# Side-chain substitutions in a nanobody against an archaeal DUF234 protein

The target is a DUF234 domain-containing protein from a Methanophagales archaeon, possibly one domain of it: MPDDFRACRNHPKNNAFIGLAFEEIAAEFLRNNYRVGKWWHKDTEIDLVGVRKGEVAFFEVKWRDMGYGDAIKVLQRLEEKAEAVELKGKRSYGVIARKIEGKEKLRDYPVYDLSNLSERNHKISRD

The starting binder is a nanobody (VHH) of 120 residues: QVKLQQSGGGLVQPGGSLRLSCAASESLSSFFGMGWYRQAPGNQRELVATISSRGRTNYADSVKGRFTISRDNAKNTVYLQMNNLEPGDTAVYYCNLDRLRDDSSVDEYWGQGTQVTVSS

In silico complex, binder last:
Amino acid sequence: MPDDFRACRNHPKNNAFIGLAFEEIAAEFLRNNYRVGKWWHKDTEIDLVGVRKGEVAFFEVKWRDMGYGDAIKVLQRLEEKAEAVELKGKRSYGVIARKIEGKEKLRDYPVYDLSNLSERNHKISRD
Amino acid sequence: QVKLQQSGGGLVQPGGSLRLSCAASESLSSFFGMGWYRQAPGNQRELVATISSRGRTNYADSVKGRFTISRDNAKNTVYLQMNNLEPGDTAVYYCNLDRLRDDSSVDEYWGQGTQVTVSS
Repeated sequence: MPDDFRACRNHPKNNAFIGLAFEEIAAEFLRNNYRVGKWWHKDTEIDLVGVRKGEVAFFEVKWRDMGYGDAIKVLQRLEEKAEAVELKGKRSYGVIARKIEGKEKLRDYPVYDLSNLSERNHKISRD
Repeated sequence: QVKLQQSGGGLVQPGGSLRLSCAASESLSSFFGMGWYRQAPGNQRELVATISSRGRTNYADSVKGRFTISRDNAKNTVYLQMNNLEPGDTAVYYCNLDRLRDDSSVDEYWGQGTQVTVSS
């Protein structure tokens, strides 16, 4: 496992209280399916990286509402940043946000919002 | 300073075709995302089509199968081929190119806009 999975306790980019808390909630949600860590190098970071058999999944975590176009821009930026990551496996790119309008238009991406993280469509973690 | 020059709009009958062009003053390889957006009067600007630096495309549902985004890296130009145009496609179309800064923030560049009018 790269050293990036041993995430620093004080990330320079994560000064916002609510954003940091939401990121931890998102990480716990993803641990149902992945071994989860953070990745960073110099001034570039990826909020969450999930690893499982043959797959590396990259996620950006945003405490805001977004529409389809916003989500696509986030995903494109994420894919560009992930080019620096040297983990092997089939890659996927996703976003976790407070609310994503038009999630049905993003069926080809792993996208989640607060409704997925809450009790409504809850996958209860047994970890 | 990145400049984007759009061309190719105009008036067309329903069922017709147009090709929009967006020429960049710098190499397209310096941008991670490229796209076309449109805005009709009284509406918010909406995504039409995007292409990533890796060639991944995304389309609004309303244009899938009729519109095709492409690029020519030799000419630093992004295209939108619009076929089987409908009156609902009438809008000002904007091209957009995005570039990462060293701190991973995004520089967004927008073209001046090109009017497309679909009317009988």

Residues are numbered sequentially along each chain, not by an antibody scheme. The site centers on a helical stretch of the target, running from Y68 and I72 through K73, Q76 and R77 to the acidic E79, E80 and E83. Target T44, on a strand, and Y109, in a loop, also take part.

Every structure and every effect on binding described here is computed, not measured. Each design is made from, and compared with, the best so far, called the template.

Design 1. F32M in CDR1, together with E108D in CDR3, gives a large predicted loss. In the template, F32 lies against target Q76, R77 and E80, while E108 only grazes target K73. The variant cannot be placed reliably on the target. Flexible methionine may be a poor replacement for a flat ring, although the shorter acid could share the blame.

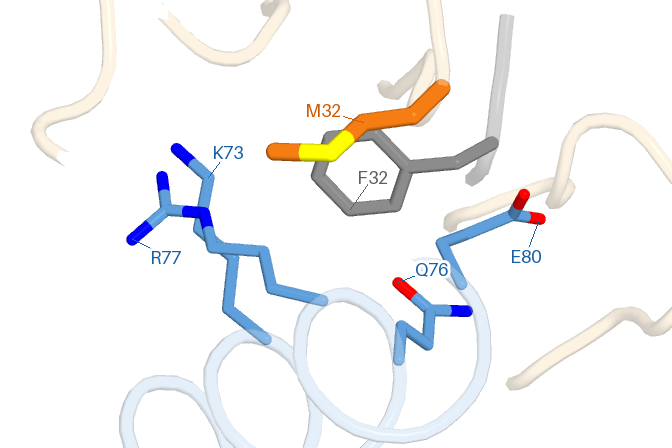
F32M beside target K73, Q76, R77 and E80, with the old side chain gray, the new one orange and target residues blue, as in all close-ups. Here and below, any dashes link polar atoms that lie close in one sampled model; a bond that most other predictions lack is treated as absent in the text.

Design 2. R54P in CDR2 and S104D in CDR3 are together predicted to be harmless, though no real advance. Proline gives up the salt bridge to target E83 and hardly reaches target E79. Aspartate keeps the serine's hydrogen bonds to target T44 and R77 and adds packing against T44 and K81. Either the effects cancel or both are small, and the template stays as it is.

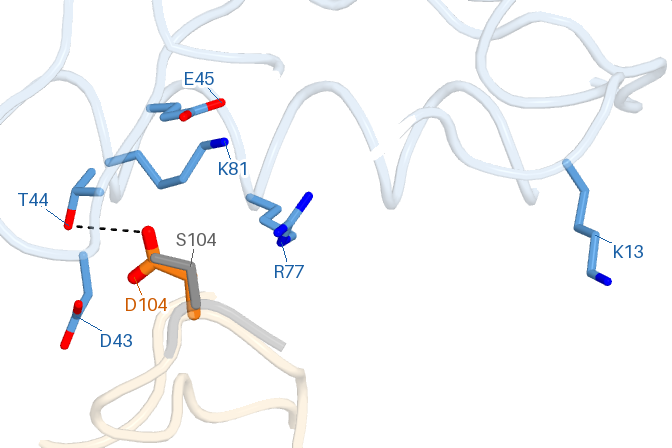
S104D among target K13, D43, T44, E45, R77 and K81.

Design 3. With T50S in CDR2 and D98S in CDR3, the modelled interface deteriorates. Without its methyl group, residue 50 trades packing against target I72 for a hydrogen bond to target Q76. At position 98, a short, neutral serine cannot maintain the salt bridge to target K73. That lost charge pair is a plausible cause, though it is not tested alone.

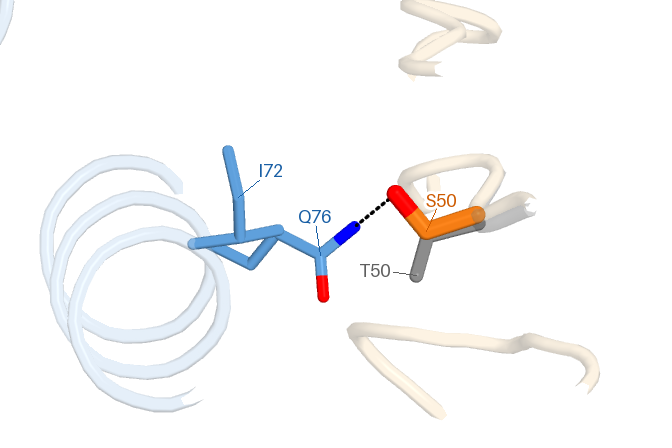
T50S with target I72 and Q76.

Design 4. The combination of F32Y in CDR1 and Y59F in CDR2 is expected to enhance affinity. Y32 covers target Q76, R77 and E80 as phenylalanine did, and its hydroxyl may suit these polar surroundings. Residue 59, previously at the fringe of target Y68, now forms a backbone hydrogen bond with it, while binder T50 loses its packing against target I72. The credit cannot be divided between the substitutions, and both pass into the new template.

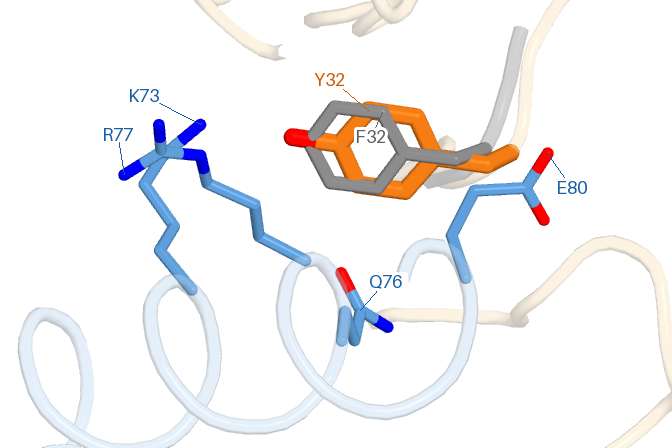
F32Y beside target K73, Q76, R77 and E80.

Design 5. Introducing N96E and D98W into CDR3 is predicted to be very harmful. Both original residues engage target K73, N96 by a hydrogen bond and D98 by a salt bridge. No dependable binding geometry emerges for the variant. Tryptophan removes a charge and adds bulk, and the longer glutamate is probably ill placed to take over.

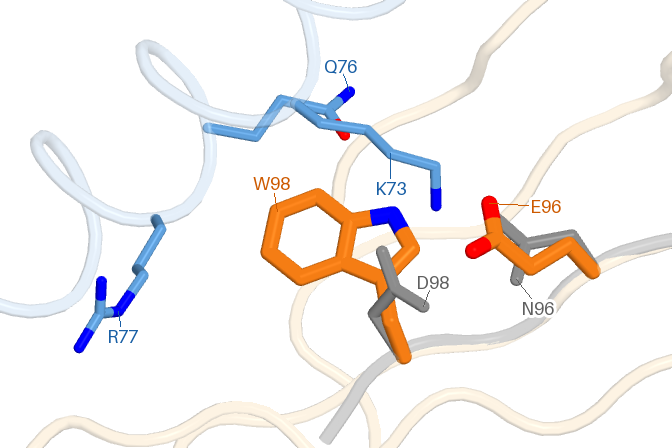
N96E and D98W near target K73, Q76 and R77, with the variant laid onto the template's pose.

Design 6. A large predicted loss follows from R54Y and F59I, both in CDR2. In the template, R54 forms salt bridges with target E80 and E83, and F59 has its backbone hydrogen bond to target Y68. The variant's position is uncertain. Lost charge alone is an unconvincing explanation, since design 2 tolerates proline at 54, so the bulky tyrosine or the β-branched isoleucine may be responsible.

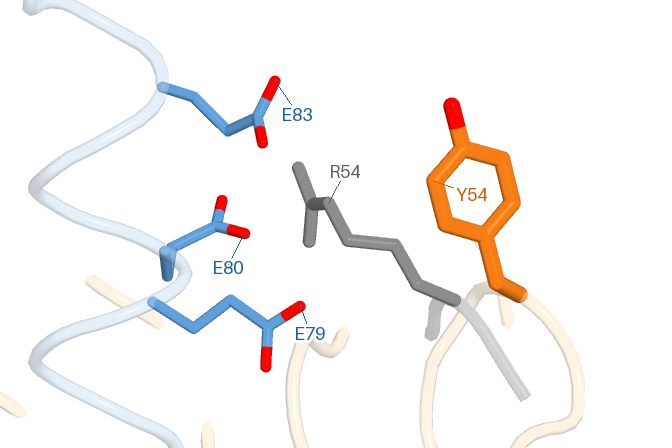
R54Y facing target E79, E80 and E83, superimposed on the template's pose.

Design 7. A binder carrying R56Y in CDR2 and S104H in CDR3 is predicted to bind much more weakly. R56 normally pairs with target E79 and rests against target Y109, while S104 fits among target T44, R77 and K81. The model finds no convincing arrangement for the variant. Tyrosine cannot form the salt bridge, and histidine may be too large for a place that accepts serine or aspartate.

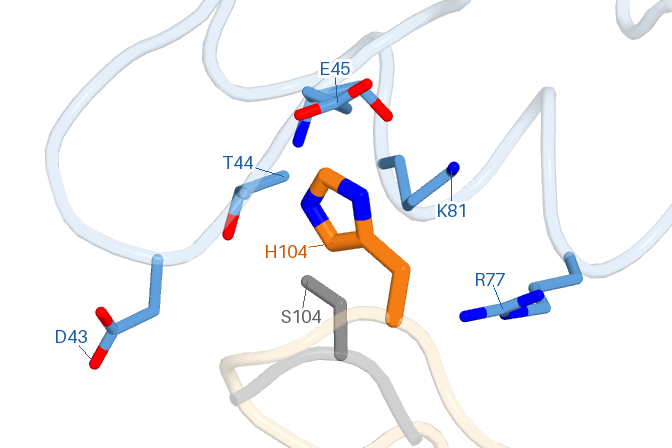
S104H among target D43, T44, E45, R77 and K81, overlaid on the template's pose.

Design 8. When R54K in CDR2 is paired with E108W in CDR3, the modelled interface deteriorates sharply. The variant has no reliable placement from which to read contacts. Lysine preserves the positive charge facing target E80 and E83, whereas tryptophan replaces an acid near target K73 with a large ring. The latter is the more drastic change and so the likelier cause.

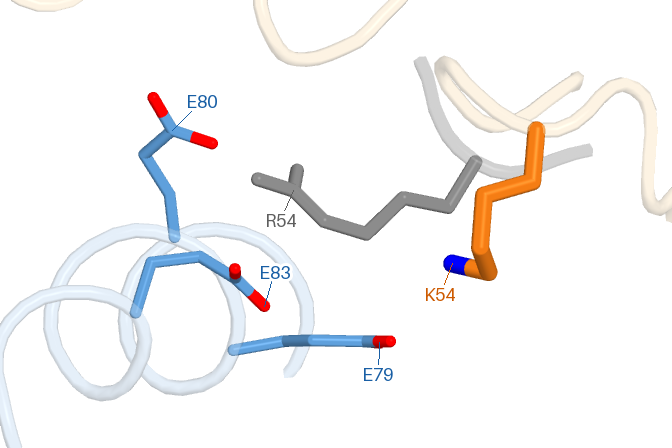
R54K opposite target E79, E80 and E83, with the variant placed in the template's pose.

Design 9. Y32F in CDR1 and L100F in CDR3 are expected to reduce affinity greatly. Residue 32 keeps its partners, and F100 adds target K81 to the leucine's contacts with R77 and E80. Elsewhere, binder S53 gains a hydrogen bond to target E80, but binder S104 lets go of target T44 and binder D61 leaves target K105. The larger ring may displace its neighbors, and the missing tyrosine hydroxyl may also matter.

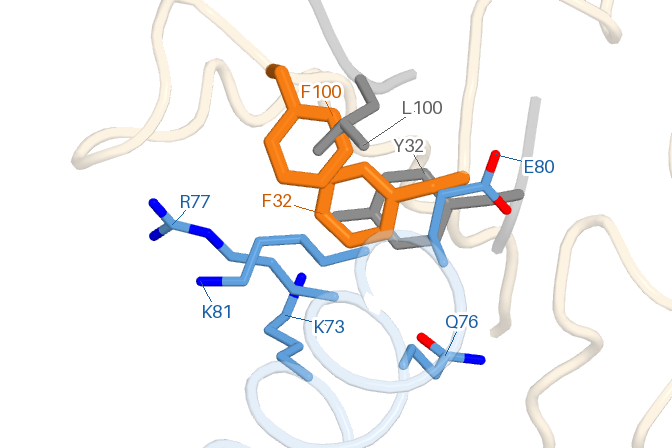
Y32F and L100F with target K73, Q76, R77, E80 and K81.

Design 10. F59Y in CDR2, combined with D103N in CDR3, is predicted to be harmful. Restoring tyrosine removes the backbone hydrogen bond to target Y68 and leaves residue 59 without a stable partner. Residue 103 exchanges a marginal contact with target D43 for a backbone hydrogen bond to target K62. The result agrees with design 4 in favoring phenylalanine at 59, although neither design isolates it.

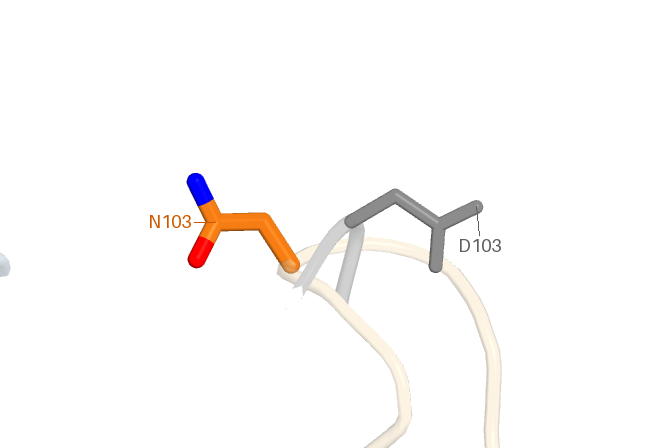
D103N with the template binder laid onto the new pose, where no target residue is near enough to be drawn.

Design 11. The substitutions N58Y in CDR2 and V106W in CDR3 bring a severe predicted loss. N58 sits against target I72 and hydrogen-bonds to target Y109, and V106 leans on target R77. With large aromatic groups in both places, the binder has no well-defined position. Crowding at either is a reasonable inference.

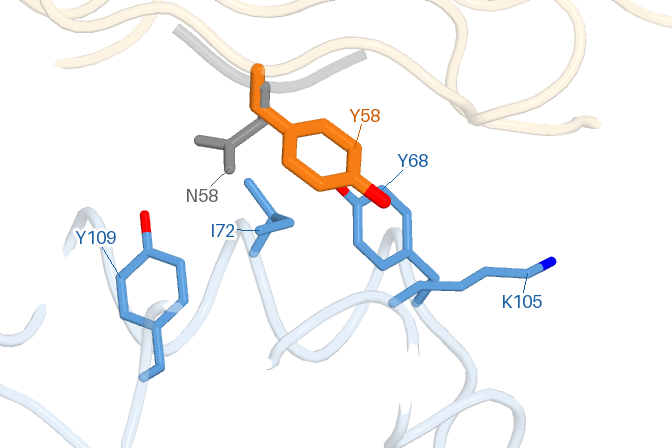
N58Y among target Y68, I72, K105 and Y109, superimposed on the template's pose.

Design 12. Lengthening adjacent CDR3 side chains with D102E and D103Q is predicted to weaken binding greatly. The original aspartates only brush target T44 and D43, respectively. In the variant the binder shifts, leaving E102 just within reach of target P12 and Q103 with no steady partner. Binder S104 also loses its packing against target T44, as does framework Y37 against target K73. The aspartates may help shape the loop, since their own contacts explain little.

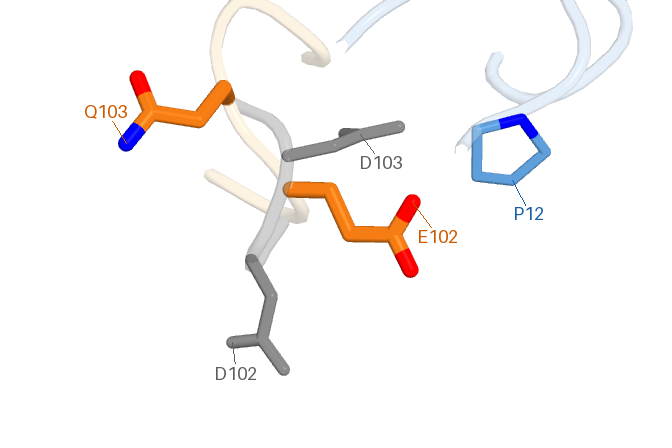
D102E and D103Q near target P12, with the template binder laid onto the new pose.

Design 13. L100M and D103V, both in CDR3, are expected to reduce affinity. Methionine extends the leucine's contacts to target K81, while valine settles against target D43 and T44 and makes a backbone hydrogen bond to target R77. Binder S53 gains a hydrogen bond to target E80. As in design 9, however, binder S104 parts from target T44 and binder D61 from target K105, which suggests that a longer residue at 100 disturbs the wider fit.

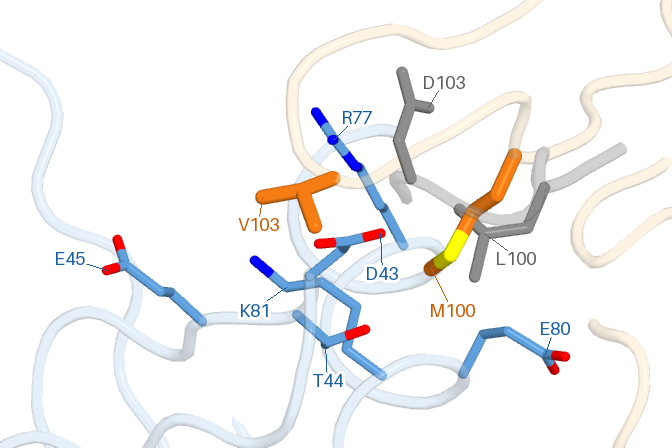
L100M and D103V beside target D43, T44, E45, R77, E80 and K81.

Design 14. With Y32N in CDR1 and L100A in CDR3, the predicted loss is large. Tyrosine and leucine together cover target R77 and E80, and the tyrosine also reaches Q76. The variant cannot be docked with confidence. Shrinking both side chains probably removes too much of the surface that meets the helix.

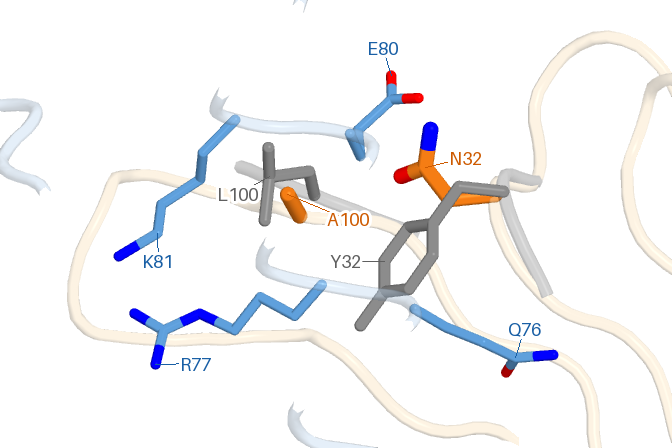
Y32N and L100A near target Q76, R77, E80 and K81, overlaid on the template's pose.

Design 15. The modelled interface deteriorates severely with N96D and S105P in CDR3. In the template, N96 hydrogen-bonds to target K73 and S105 lightly touches target R77. The variant's binding mode is unresolved. An acid might seem a natural partner for lysine, but here, as in design 5, it would lie close to other binder residues that need to stay in place. Proline could equally distort the loop, so the cause remains open.

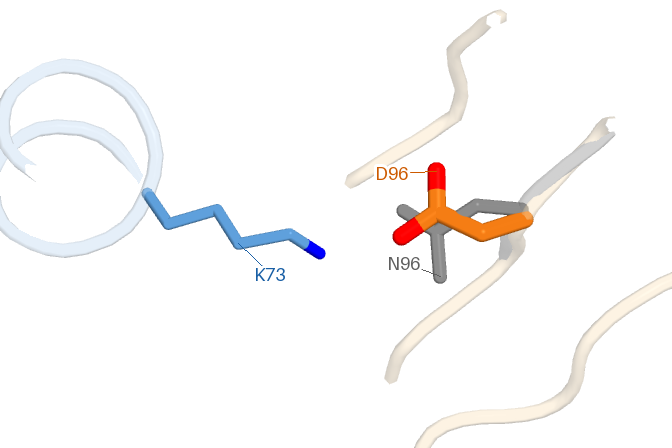
N96D beside target K73, with the variant placed in the template's pose.

Design 16. The CDR2 pair T50N and N58G is predicted to be very harmful. T50 has only slight contact with target I72 and Q76, but N58 both covers I72 and hydrogen-bonds to target Y109. No trustworthy complex is obtained. Glycine has no side chain to do either job and loosens the backbone, making it the stronger suspect.

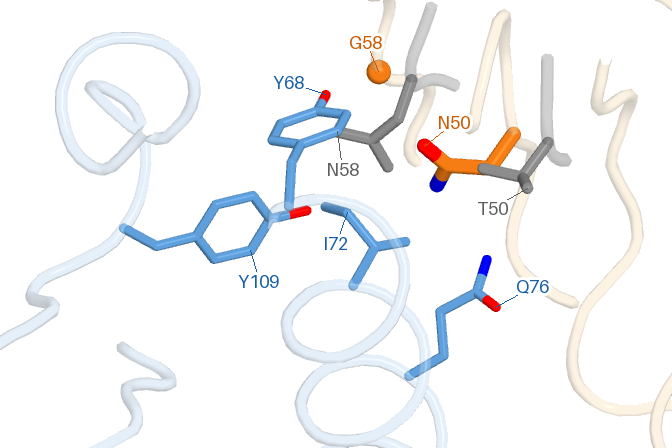
T50N and N58G with target Y68, I72, Q76 and Y109.

Design 17. With G33A in CDR1 and R54K in CDR2, the modelled interface improves. The alanine methyl group rests against target Q76, which glycine scarcely reached, and binder T50 gains a hydrogen bond to the same glutamine. K54 keeps the salt bridge to target E83 while giving up the arginine's contacts with E79 and E80. A closer fit around Q76 may explain the gain, though neither substitution is tested alone. Lysine is evidently acceptable here, which points further to E108W as the problem in design 8. This design becomes the template.

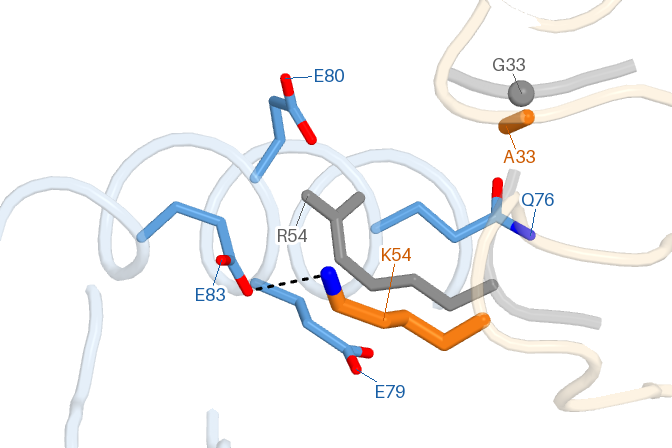
G33A and R54K with target Q76, E79, E80 and E83.

Design 18. Y32K in CDR1 and V106W in CDR3 are expected to reduce affinity sharply. Lysine keeps contact with target E80 but abandons Q76 and R77, while tryptophan spreads over target R77 and K81. Binder I51 and S53 gain hydrogen bonds to target Q76 and E80, respectively. These apparently cannot offset the lost ring and the separation of binder Y37, T50 and L100 from target K73, Q76 and E80, in that order.

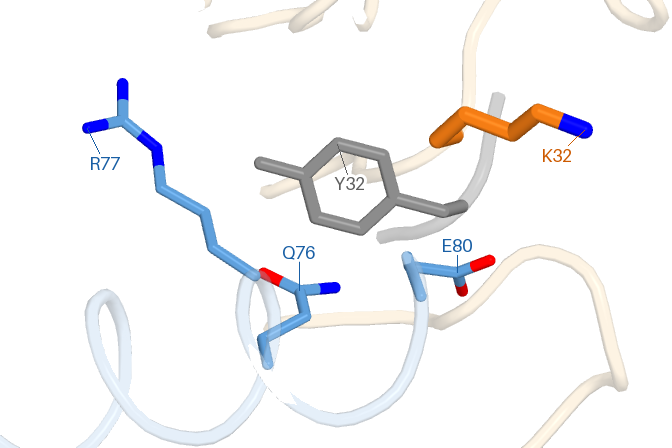
Y32K beside target Q76, R77 and E80.

The best binder overall is design 17, which carries F32Y, G33A, R54K and Y59F. It is predicted to bind much more tightly than the starting nanobody, although confidence in its modelled interface is only moderate.

Its sequence is: QVKLQQSGGGLVQPGGSLRLSCAASESLSSFYAMGWYRQAPGNQRELVATISSKGRTNFADSVKGRFTISRDNAKNTVYLQMNNLEPGDTAVYYCNLDRLRDDSSVDEYWGQGTQVTVSS

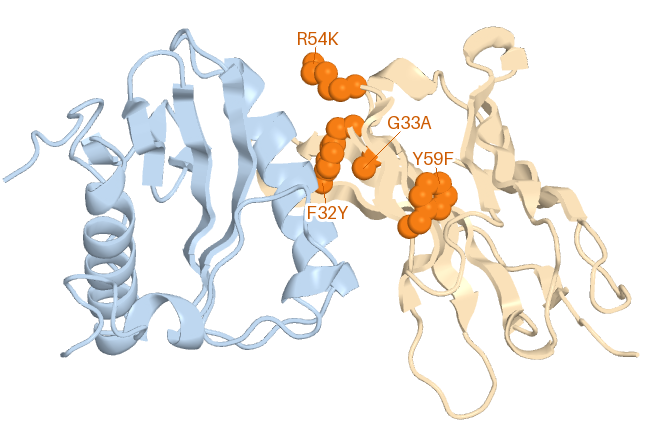
The whole final complex, with the target pale blue, the binder pale orange and side chains that differ from the start shown as orange spheres.

Because the substitutions come in pairs, the preferences at individual positions are inferences. Over target Q76, R77 and E80, the predictions favor an aromatic ring at binder position 32, with tyrosine in the best design. Beside it they favor alanine at 33, a hydrogen-bonding threonine at 50 and medium-sized hydrophobic residues, L100 and V106.

Around this center, the predictions favor complementary polar groups: binder N96 and D98 for target K73, R56 for target E79 and, less strictly, a basic residue at 54 for target E83. At one end of the site, binder L47, N58 and F59 meet target Y68, I72 and Y109, with framework Y37 and D61 adding support at target K73 and K105. At the other, a small polar residue at binder position 104 holds target T44 and R77.

The models disfavor new bulky aromatics in CDR2 and CDR3, stripping side chains from binder positions 32, 58 or 100, and altering the partners of target K73 or the aspartates at binder positions 102 and 103. What they favor against this target is a small adjustment that tightens the fit along the helix while leaving the surrounding contacts in place.